The target is an oxidoreductase molybdopterin-binding domain-containing protein from Planctomycetaceae.

Target sequence: MMTKLEITWKNYDSKILDHNQLTQLPADFHISDISKMISGRQGSGLKFRRLLESLKPDGTAIEKISLQASHDKFEKSIQWQLIPEEAVLVYEINGEEIPVEQGGPCRLYVPGTVVCGLAELDNCVNVKHLDRIDVELATV

Starting nanobody, numbered sequentially along the chain: QVQLVETGGGLVQPGGSLRLSCTASGFTFSLFHVTWYRQAPGKQRELVAVINSFNGSTNYTDSVRGRFTISRDNTKNMVYLQMNSLKPEDTAVYYCNVPFNDSWGQGTQVTVSS

Backbone model:
């Protein structure tokens, strides 16, 4: 199964990014060593805030996002301002697309979060099987 | 490597027209909105026109609205700025850029004088 990440911007059509498009994003989007995030495995990730801020339809601010794993029917919404600059979207492990059994197509890692359910920004945002992000832009 | 190259500037009389081109390479052009900026001597760089990455919607600074038209061709990785009814106050170096790129090209000089 090919990696696909769908990003939907309110009032716009979706953008679907496959593995090839993720790898071809400019070099300064990428983090080449994710080993501390996934049990010492080598892999590739994207600076999450830079990714979404760069893909915006225009200069309108992002207000809130919904992280979704269709595989698990999982969804977590969170205010954009709470996502730290250190958040990483992981799209590759050991040089390969992430198989479903290892949490593919993508995984979001936010370092230093507490146990899920205990805070507004908590480990619930560390979504496995992430395949869809819904983005709510600020009202003008 | 990310590169945006501006061309099409020149010397033109007031009321004349020019068409600027912006050629992009090193990234997936169609994913990002593109903005034309300009910088007159001794002034800060200012936004001129923006073209959306989804539906091609455009927006313009007030001083150029109705005179300038921004357009894009994703198959050629190009953005254009058609400048009509040019005025001396449009004299500047014109640049194009995308949201993630912190570097500026050399730009293209537009000079409007009689």
């Amino acid at each position: 199964m090919m990696t696909k990440l769908e990003i939907t911007w309110k009032n716009y059509d979706s953008k679907i990014l496959d593995h090839n498009q993720l790898t071809q994003l400019p070099a300064d989007f990428h983090i080449s060593d994710i080993s501390k995030m996934i049990s010492g495995r080598q892999g590739s990730g994207l600076k999450f805030r830079r990714l979404l801020e760069s893909l915006k339809p225009d200069g309108t601010a992002i207000e809130k996002i919904s992280l979704q794993a269709s595989h698990d029917k999982f969804e977590k919404s969170i205010q954009w301002q709470l996502i730290p600059e250190e958040a990483v979207l992981v799209y590759e492990i050991n040089g390969e697309e992430i198989p479903v059994e290892q949490g593919g197509p993508c995984r979001l890692y936010v370092p230093g979060t507490v146990v899920c359910g205990l805070a507004e920004l908590d480990n619930c945002v560390n979504v496995k099987h992430l395949d869809r992000i819904d983005v709510e832009l600020a009202t003008v | 490597q990310v590169q945006l190259v501006e061309t099409g500037g020149g010397l033109v009389q007031p009321g004349g027209s020019l068409r600027l081109s912006c050629t992009a390479s090193g990234f997936t052009f169609s994913l990002f909105h593109v903005t034309w900026y300009r910088q007159a001597p001794g002034k800060q760089r200012e936004l001129v026109a923006v073209i959306n990455s989804f539906n091609g919607s455009t927006n313009y600074t007030d001083s150029v609205r109705g005179r300038f038209t921004i357009s894009r061709d994703n198959t050629k990785n190009m953005v254009y700025l058609q400048m009509n009814s040019l005025k001396p106050e449009d004299t500047a170096v014109y640049y194009c850029n995308v949201p993630f790129n912190d570097s500026w090209g050399q730009g293209t000089q537009v000079t409007v004088s009689s």

None of these binders has been made or tested; their structures and binding outcomes are all predictions.

## Step 1: Position 54

Problem: The binder's Phe54, in CDR2, rests against target Trp9, Tyr12, Asp13, Lys15 and Pro57. What does valine in place of Phe54 do?

Solution: The variant is less likely to bind, by the model, and is dropped. No reliable complex emerges, perhaps because valine is too short to span this patch.

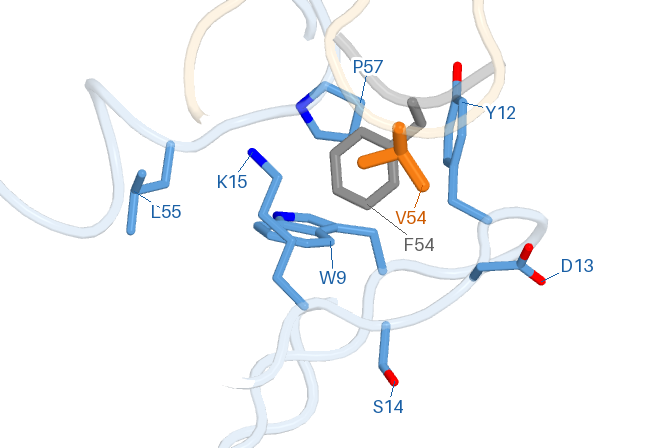
Valine (orange) in place of Phe54 (gray), with target residues including Trp9, Tyr12 and Pro57 in blue. These views use one predicted model apiece and draw its polar contacts as dashes; a bond that most other predictions lack is treated as absent in the text.

## Step 2: Position 33

Problem: The binder's His33, in CDR1, touches target Asp58 and hydrogen-bonds to the target backbone at Lys56. How does tyrosine in place of His33 fare?

Solution: By the model, binding becomes far more likely, so Tyr33 enters the parent sequence. It lies along target Pro57, Asp58 and Gly59, and this broader packing probably outweighs the lost hydrogen bond.

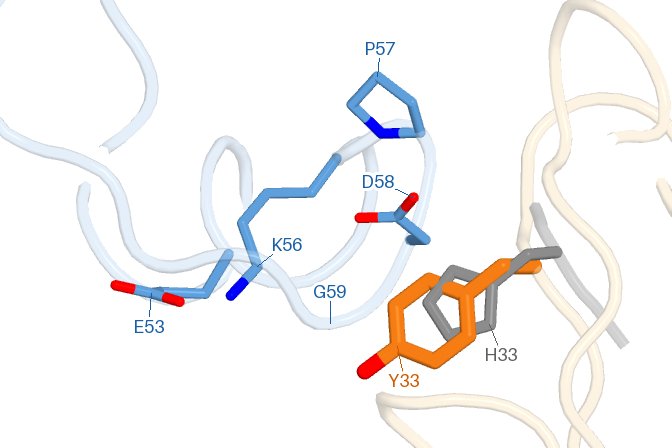
Tyrosine in place of His33, with target Glu53 and Lys56 through Gly59.

## Step 3: Positions 50, 53 and 99

Problem: Binder Val50 grazes target Asp58, binder Ser53 hydrogen-bonds to the target backbone at Lys56 and Pro57, and CDR3's Pro99 touches target Ser54. What follows from lysine in place of Val50, proline in place of Ser53 and arginine in place of Pro99?

Solution: The model finds this variant far less likely to bind, and the parent sequence stays. With no dependable structure, the three effects cannot be separated.

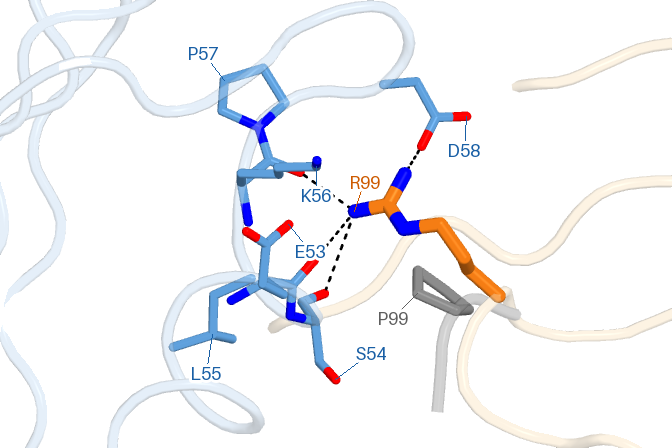
Arginine in place of Pro99, with target Glu53 through Asp58.

## Step 4: Positions 29, 33 and 34

Problem: In CDR1, Phe29 and Val34 make no lasting target contact, while Tyr33 covers target Pro57 through Gly59. What about leucine in place of Phe29, histidine in place of Tyr33 and threonine in place of Val34?

Solution: Predicted binding is far less likely, and the set is discarded. The binder's placement is uncertain, but undoing step 2 plausibly contributes.

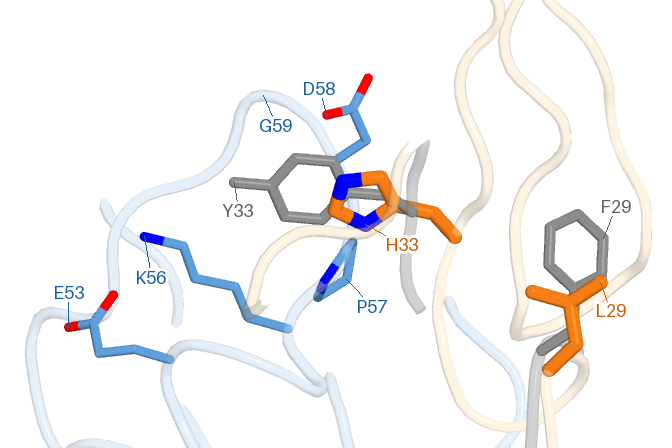
Histidine in place of Tyr33 and leucine in place of binder Phe29, with target Lys56 through Gly59.

## Step 5: Position 99

Problem: Binder Pro99 sits against target Ser54. What does arginine in place of Pro99 do alone?

Solution: It leaves the binder far less likely to bind, by the model, so proline stays. No clear pose results. Proline's rigid ring may help shape CDR3 in this parent sequence.

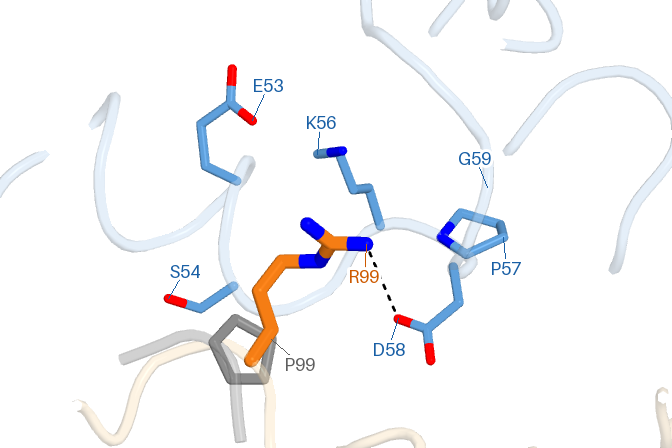
Arginine in place of Pro99, with target residues including Glu53, Ser54 and Asp58.

## Step 6: Position 28

Problem: CDR1's Thr28 has no persistent partner on the target. Does proline in place of Thr28 matter?

Solution: The variant is about as likely to bind, by the model, and is not adopted. Pro28 meets target Gln24 and Leu25, while binder Leu31 and Phe32 gain target Gln21 and Leu25 respectively. Binder Tyr33 loses target Gly59. Extra contacts evidently need not improve a design.

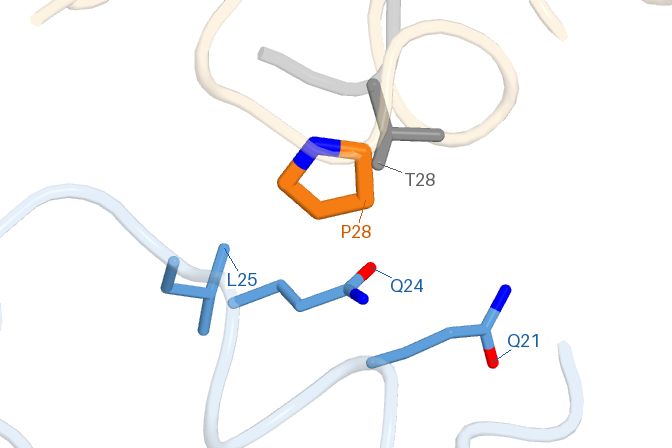
Proline in place of Thr28, with target Gln21, Gln24 and Leu25.

## Step 7: Positions 31, 52 and 99

Problem: Binder Leu31 touches target Leu17 and Leu55, and binder Pro99 touches target Ser54. Binder Asn52 hydrogen-bonds to target Tyr12 and the backbone of target Pro57, on which it also rests. What comes of glutamine in place of Leu31, isoleucine in place of Asn52 and alanine in place of Pro99?

Solution: The modelled chance of binding falls sharply, and nothing is kept. No trustworthy arrangement appears. A polar group among leucines, lost hydrogen bonds or a looser CDR3 could each be responsible.

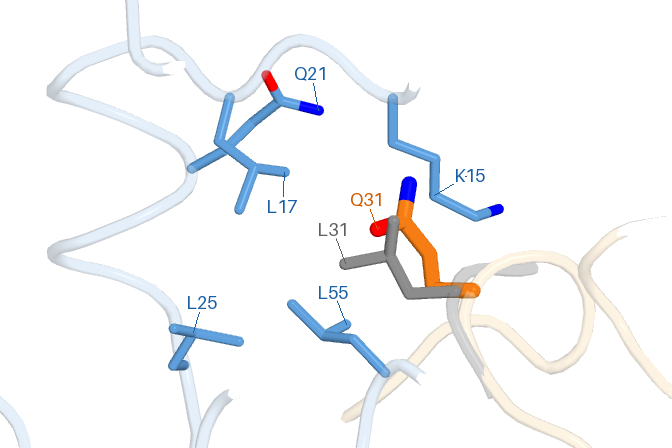
Glutamine in place of Leu31, overlaid on the parent sequence's pose, with target Leu17, Leu25 and Leu55.

## Step 8: Positions 33, 55 and 99

Problem: Binder Tyr33 lines target Pro57 through Gly59, while binder Asn55 and Pro99 touch target Tyr12 and Ser54 respectively. How do histidine in place of Tyr33, aspartate in place of Asn55 and asparagine in place of Pro99 fare?

Solution: Together they make binding far less likely, by the model, and are dropped. The complex is unresolved, though losing Tyr33 is again a reasonable suspect.

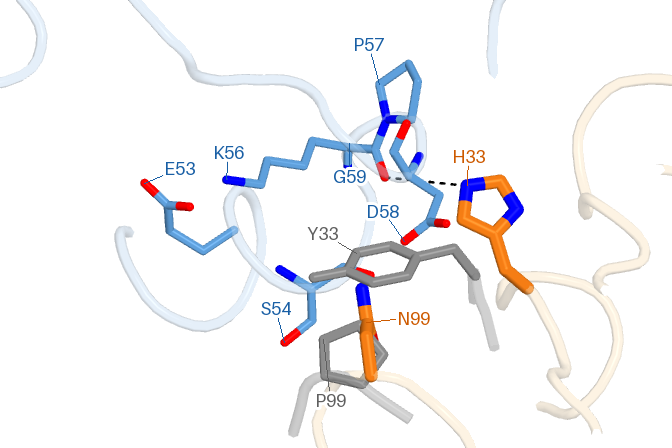
Histidine in place of Tyr33 and asparagine in place of Pro99, with target Ser54, Pro57 and Asp58.

## Step 9: Positions 54, 99 and 100

Problem: Binder Phe54 covers the target's Trp9 patch, and binder Pro99 meets target Ser54. Binder Phe100 contacts target Pro26, Phe29 and Ser54, and its backbone hydrogen-bonds to target Arg50. What about valine in place of Phe54, serine in place of Pro99 and leucine in place of Phe100?

Solution: This design is far less likely to bind, by the model, and is set aside. It finds no convincing position. Removing two aromatic rings may cost packing, although the serine could also matter.

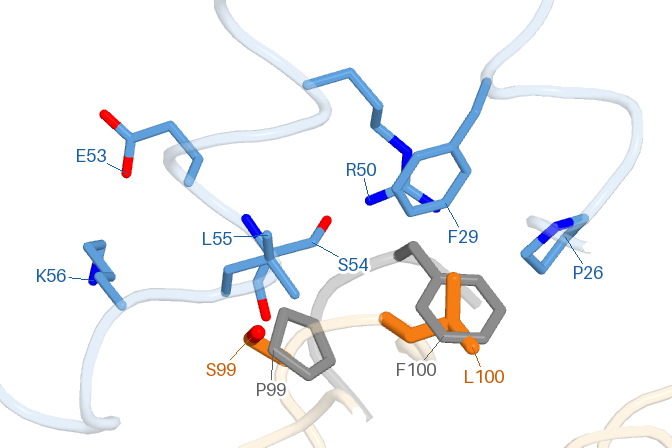
Leucine in place of Phe100 and serine in place of Pro99, with target Pro26, Phe29, Arg50 and Ser54.

## Step 10: Position 53

Problem: CDR2's Ser53 hydrogen-bonds to the target backbone at Lys56 and Pro57. What does proline in place of Ser53 do alone?

Solution: The model rates binding far less likely, so serine remains. No reliable pose is available, but proline lacks both a hydroxyl and a backbone NH, and may break bonds that this parent sequence depends on.

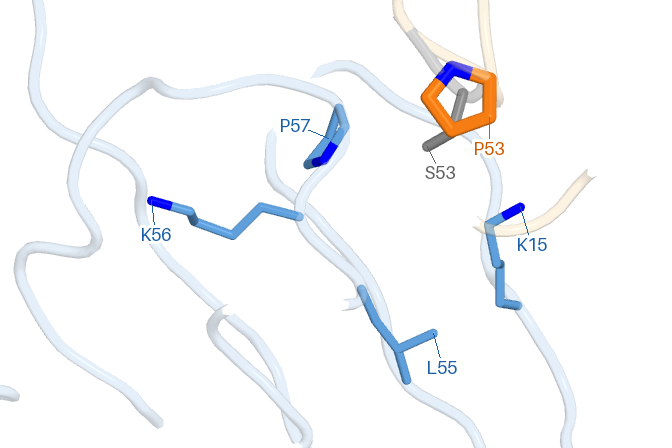
Proline in place of Ser53, overlaid on the parent sequence's pose, with target Lys15, Lys56 and Pro57.

## Step 11: Positions 31, 32 and 50

Problem: Binder Leu31 contacts target Leu17 and Leu55, binder Phe32 contacts target Phe29, Ser54 and Leu55, and binder Val50 brushes target Asp58. What follows from phenylalanine in place of Leu31, leucine in place of Phe32 and asparagine in place of Val50?

Solution: Binding is far less likely, by the model, and the parent sequence stands. The geometry is uncertain. Shape may matter as well as hydrophobicity here, though the asparagine confounds that reading.

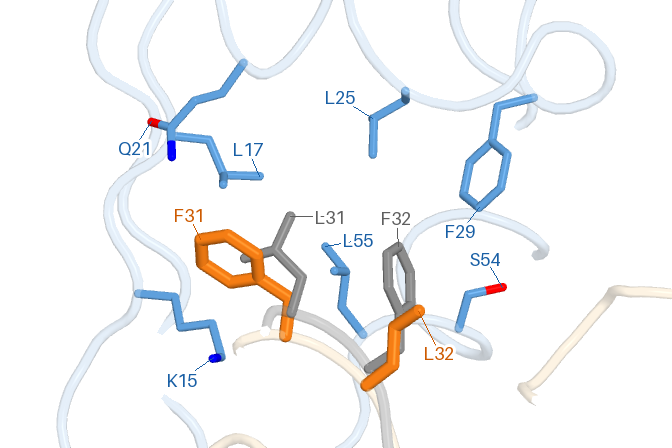
Phenylalanine in place of Leu31 and leucine in place of Phe32, overlaid on the parent sequence's pose, with target Leu17, Phe29 and Leu55.

## Step 12: Positions 32, 33 and 54

Problem: Binder Phe32 meets target Phe29, Ser54 and Leu55, binder Tyr33 lines the target's Pro57 loop, and binder Phe54 covers its Trp9 patch. What about proline in place of Phe32, tryptophan in place of Tyr33 and tyrosine in place of Phe54?

Solution: The predicted likelihood of binding drops steeply, and none is retained. No credible complex forms, possibly because three packing surfaces change at once.

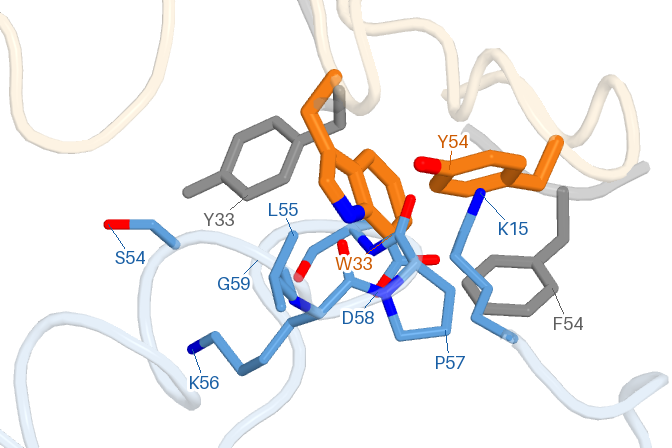
Tyrosine in place of Phe54 and tryptophan in place of Tyr33, overlaid on the parent sequence's pose, with target Lys15, Pro57 and Asp58.

## Step 13: Positions 33, 53 and 54

Problem: Binder Tyr33 and Ser53 engage the target's Lys56 to Gly59 stretch, and binder Phe54 its Trp9 patch. How do arginine in place of Tyr33, tyrosine in place of Ser53 and leucine in place of Phe54 fare?

Solution: By the model, the variant is less likely to bind, and it is dropped. Arg33 touches target Asp58 and hydrogen-bonds to the target backbone there and at Lys56. Tyr53 rests on target Leu55 and bonds to its backbone. Leu54 keeps the patch except target Asp13, and binder Phe32 gains target Leu25. These gains may not repay the lost aromatic packing.

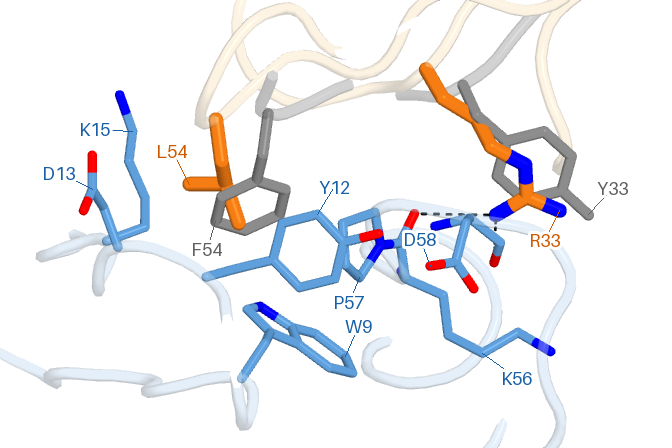
Leucine in place of Phe54 and arginine in place of Tyr33, with target Trp9, Tyr12, Lys56 and Asp58.

## Step 14: Position 53

Problem: Binder Ser53 bonds to the target backbone at Lys56 and Pro57. What does tryptophan in place of Ser53 do?

Solution: It makes binding far less likely, by the model, and is rejected. No firm pose emerges. The large ring may crowd the loop, although tyrosine finds room in step 13's different setting.

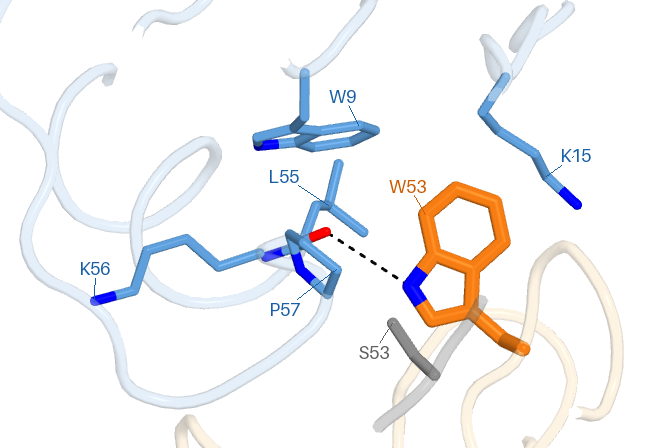
Tryptophan in place of Ser53, with target Trp9, Lys15 and Leu55 through Pro57.

## Step 15: Positions 28, 50 and 99

Problem: Binder Thr28 lacks a steady partner, Val50 skims target Asp58, and binder Pro99 touches target Ser54. What comes of proline in place of Thr28, lysine in place of Val50 and arginine in place of Pro99?

Solution: The combination is more likely to bind, by the model, and all three join the parent sequence. Lys50 and Arg99 both form salt bridges with target Asp58, and Arg99 hydrogen-bonds to the target backbone at Glu53 and Lys56. Pro28 lies against target Gln21, Gln24 and Leu25.

Binder Leu31, Phe32 and Ser53 gain target Gln21, Leu25 and Lys15 respectively, while binder Phe32, Tyr33 and Asn52 lose packing against target Phe29, Gly59 and Pro57. Charge pairing probably helps, but only in context: Arg99 fares badly alone and in step 3, and Pro28 alone changes little.

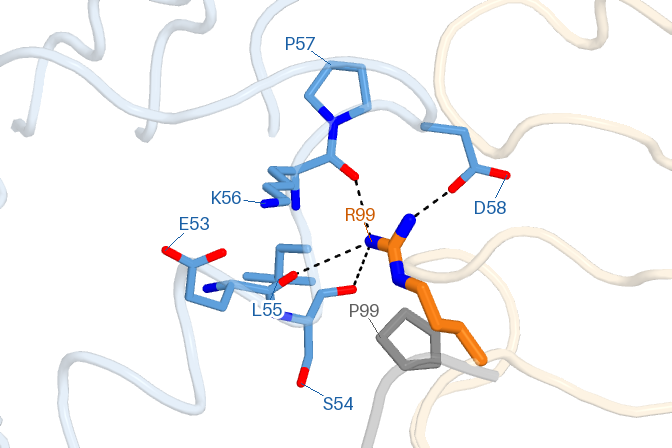
Arginine in place of Pro99, with target Glu53 through Asp58.

## Step 16: Positions 29, 34 and 53

Problem: Binder Phe29 and Val34 have no lasting target contact, and Ser53 now hydrogen-bonds to target Lys15. What about leucine in place of Phe29, alanine in place of Val34 and proline in place of Ser53?

Solution: The model makes binding more likely, and all three mutations are kept. Pro53 hydrogen-bonds to target Lys15 through its backbone, while Leu29 and Ala34 make no steady contact. Binder Pro28 loses target Gln21, and binder Lys50 loses packing against target Asp58 but keeps the salt bridge. Proline may be tolerated now because serine's earlier bonds to the target backbone are already gone. The contacts do not explain the gain itself.

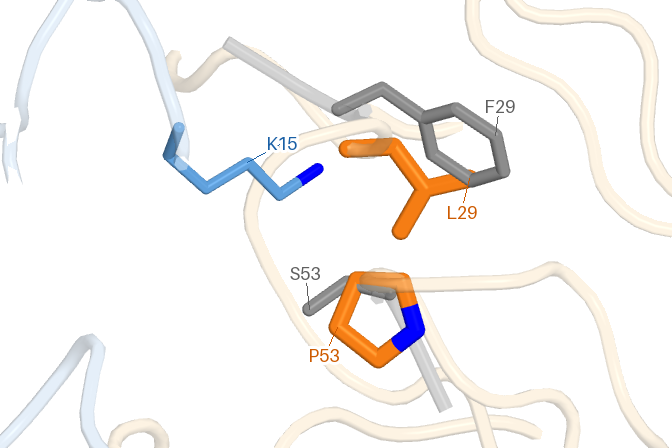
Proline in place of Ser53 and leucine in place of binder Phe29, with target Lys15.

## What the predictions favor

Step 16 gives the best design, with a confidently predicted interface. It is far more likely to bind than the starting nanobody, by the model.

Final sequence: QVQLVETGGGLVQPGGSLRLSCTASGFPLSLFYATWYRQAPGKQRELVAKINPFNGSTNYTDSVRGRFTISRDNTKNMVYLQMNSLKPEDTAVYYCNVRFNDSWGQGTQVTVSS

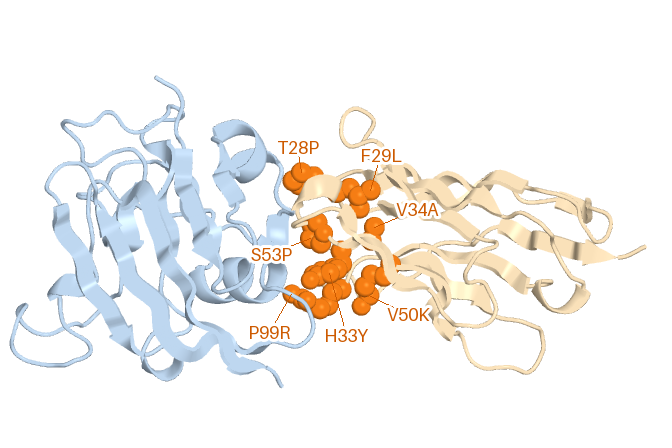
The final complex, with the target pale blue, the binder pale orange and side chains that differ from the start as orange spheres.

The predictions favor a broad hydrophobic face. Binder Leu31 and Phe32 cover the surface around target Leu17, Leu25 and Leu55. Binder Phe54 spans target Trp9, Tyr12, Lys15 and Pro57, and binder Phe100 meets target Phe29 and Pro26, the latter shared with binder Val2 and Phe27. Tyrosine at binder position 33, against target Pro57 and Asp58, is the only gain traced to a single mutation.

They also favor positive side chains at binder positions 50 and 99 around target Asp58, when accompanied by binder Pro28. They disfavor valine at binder position 54, histidine at 33 and tryptophan at 53. Binder Arg99 and Pro53 are best avoided as lone mutations: each sharply lowers the predicted chance of binding by itself, yet both belong to the best combination.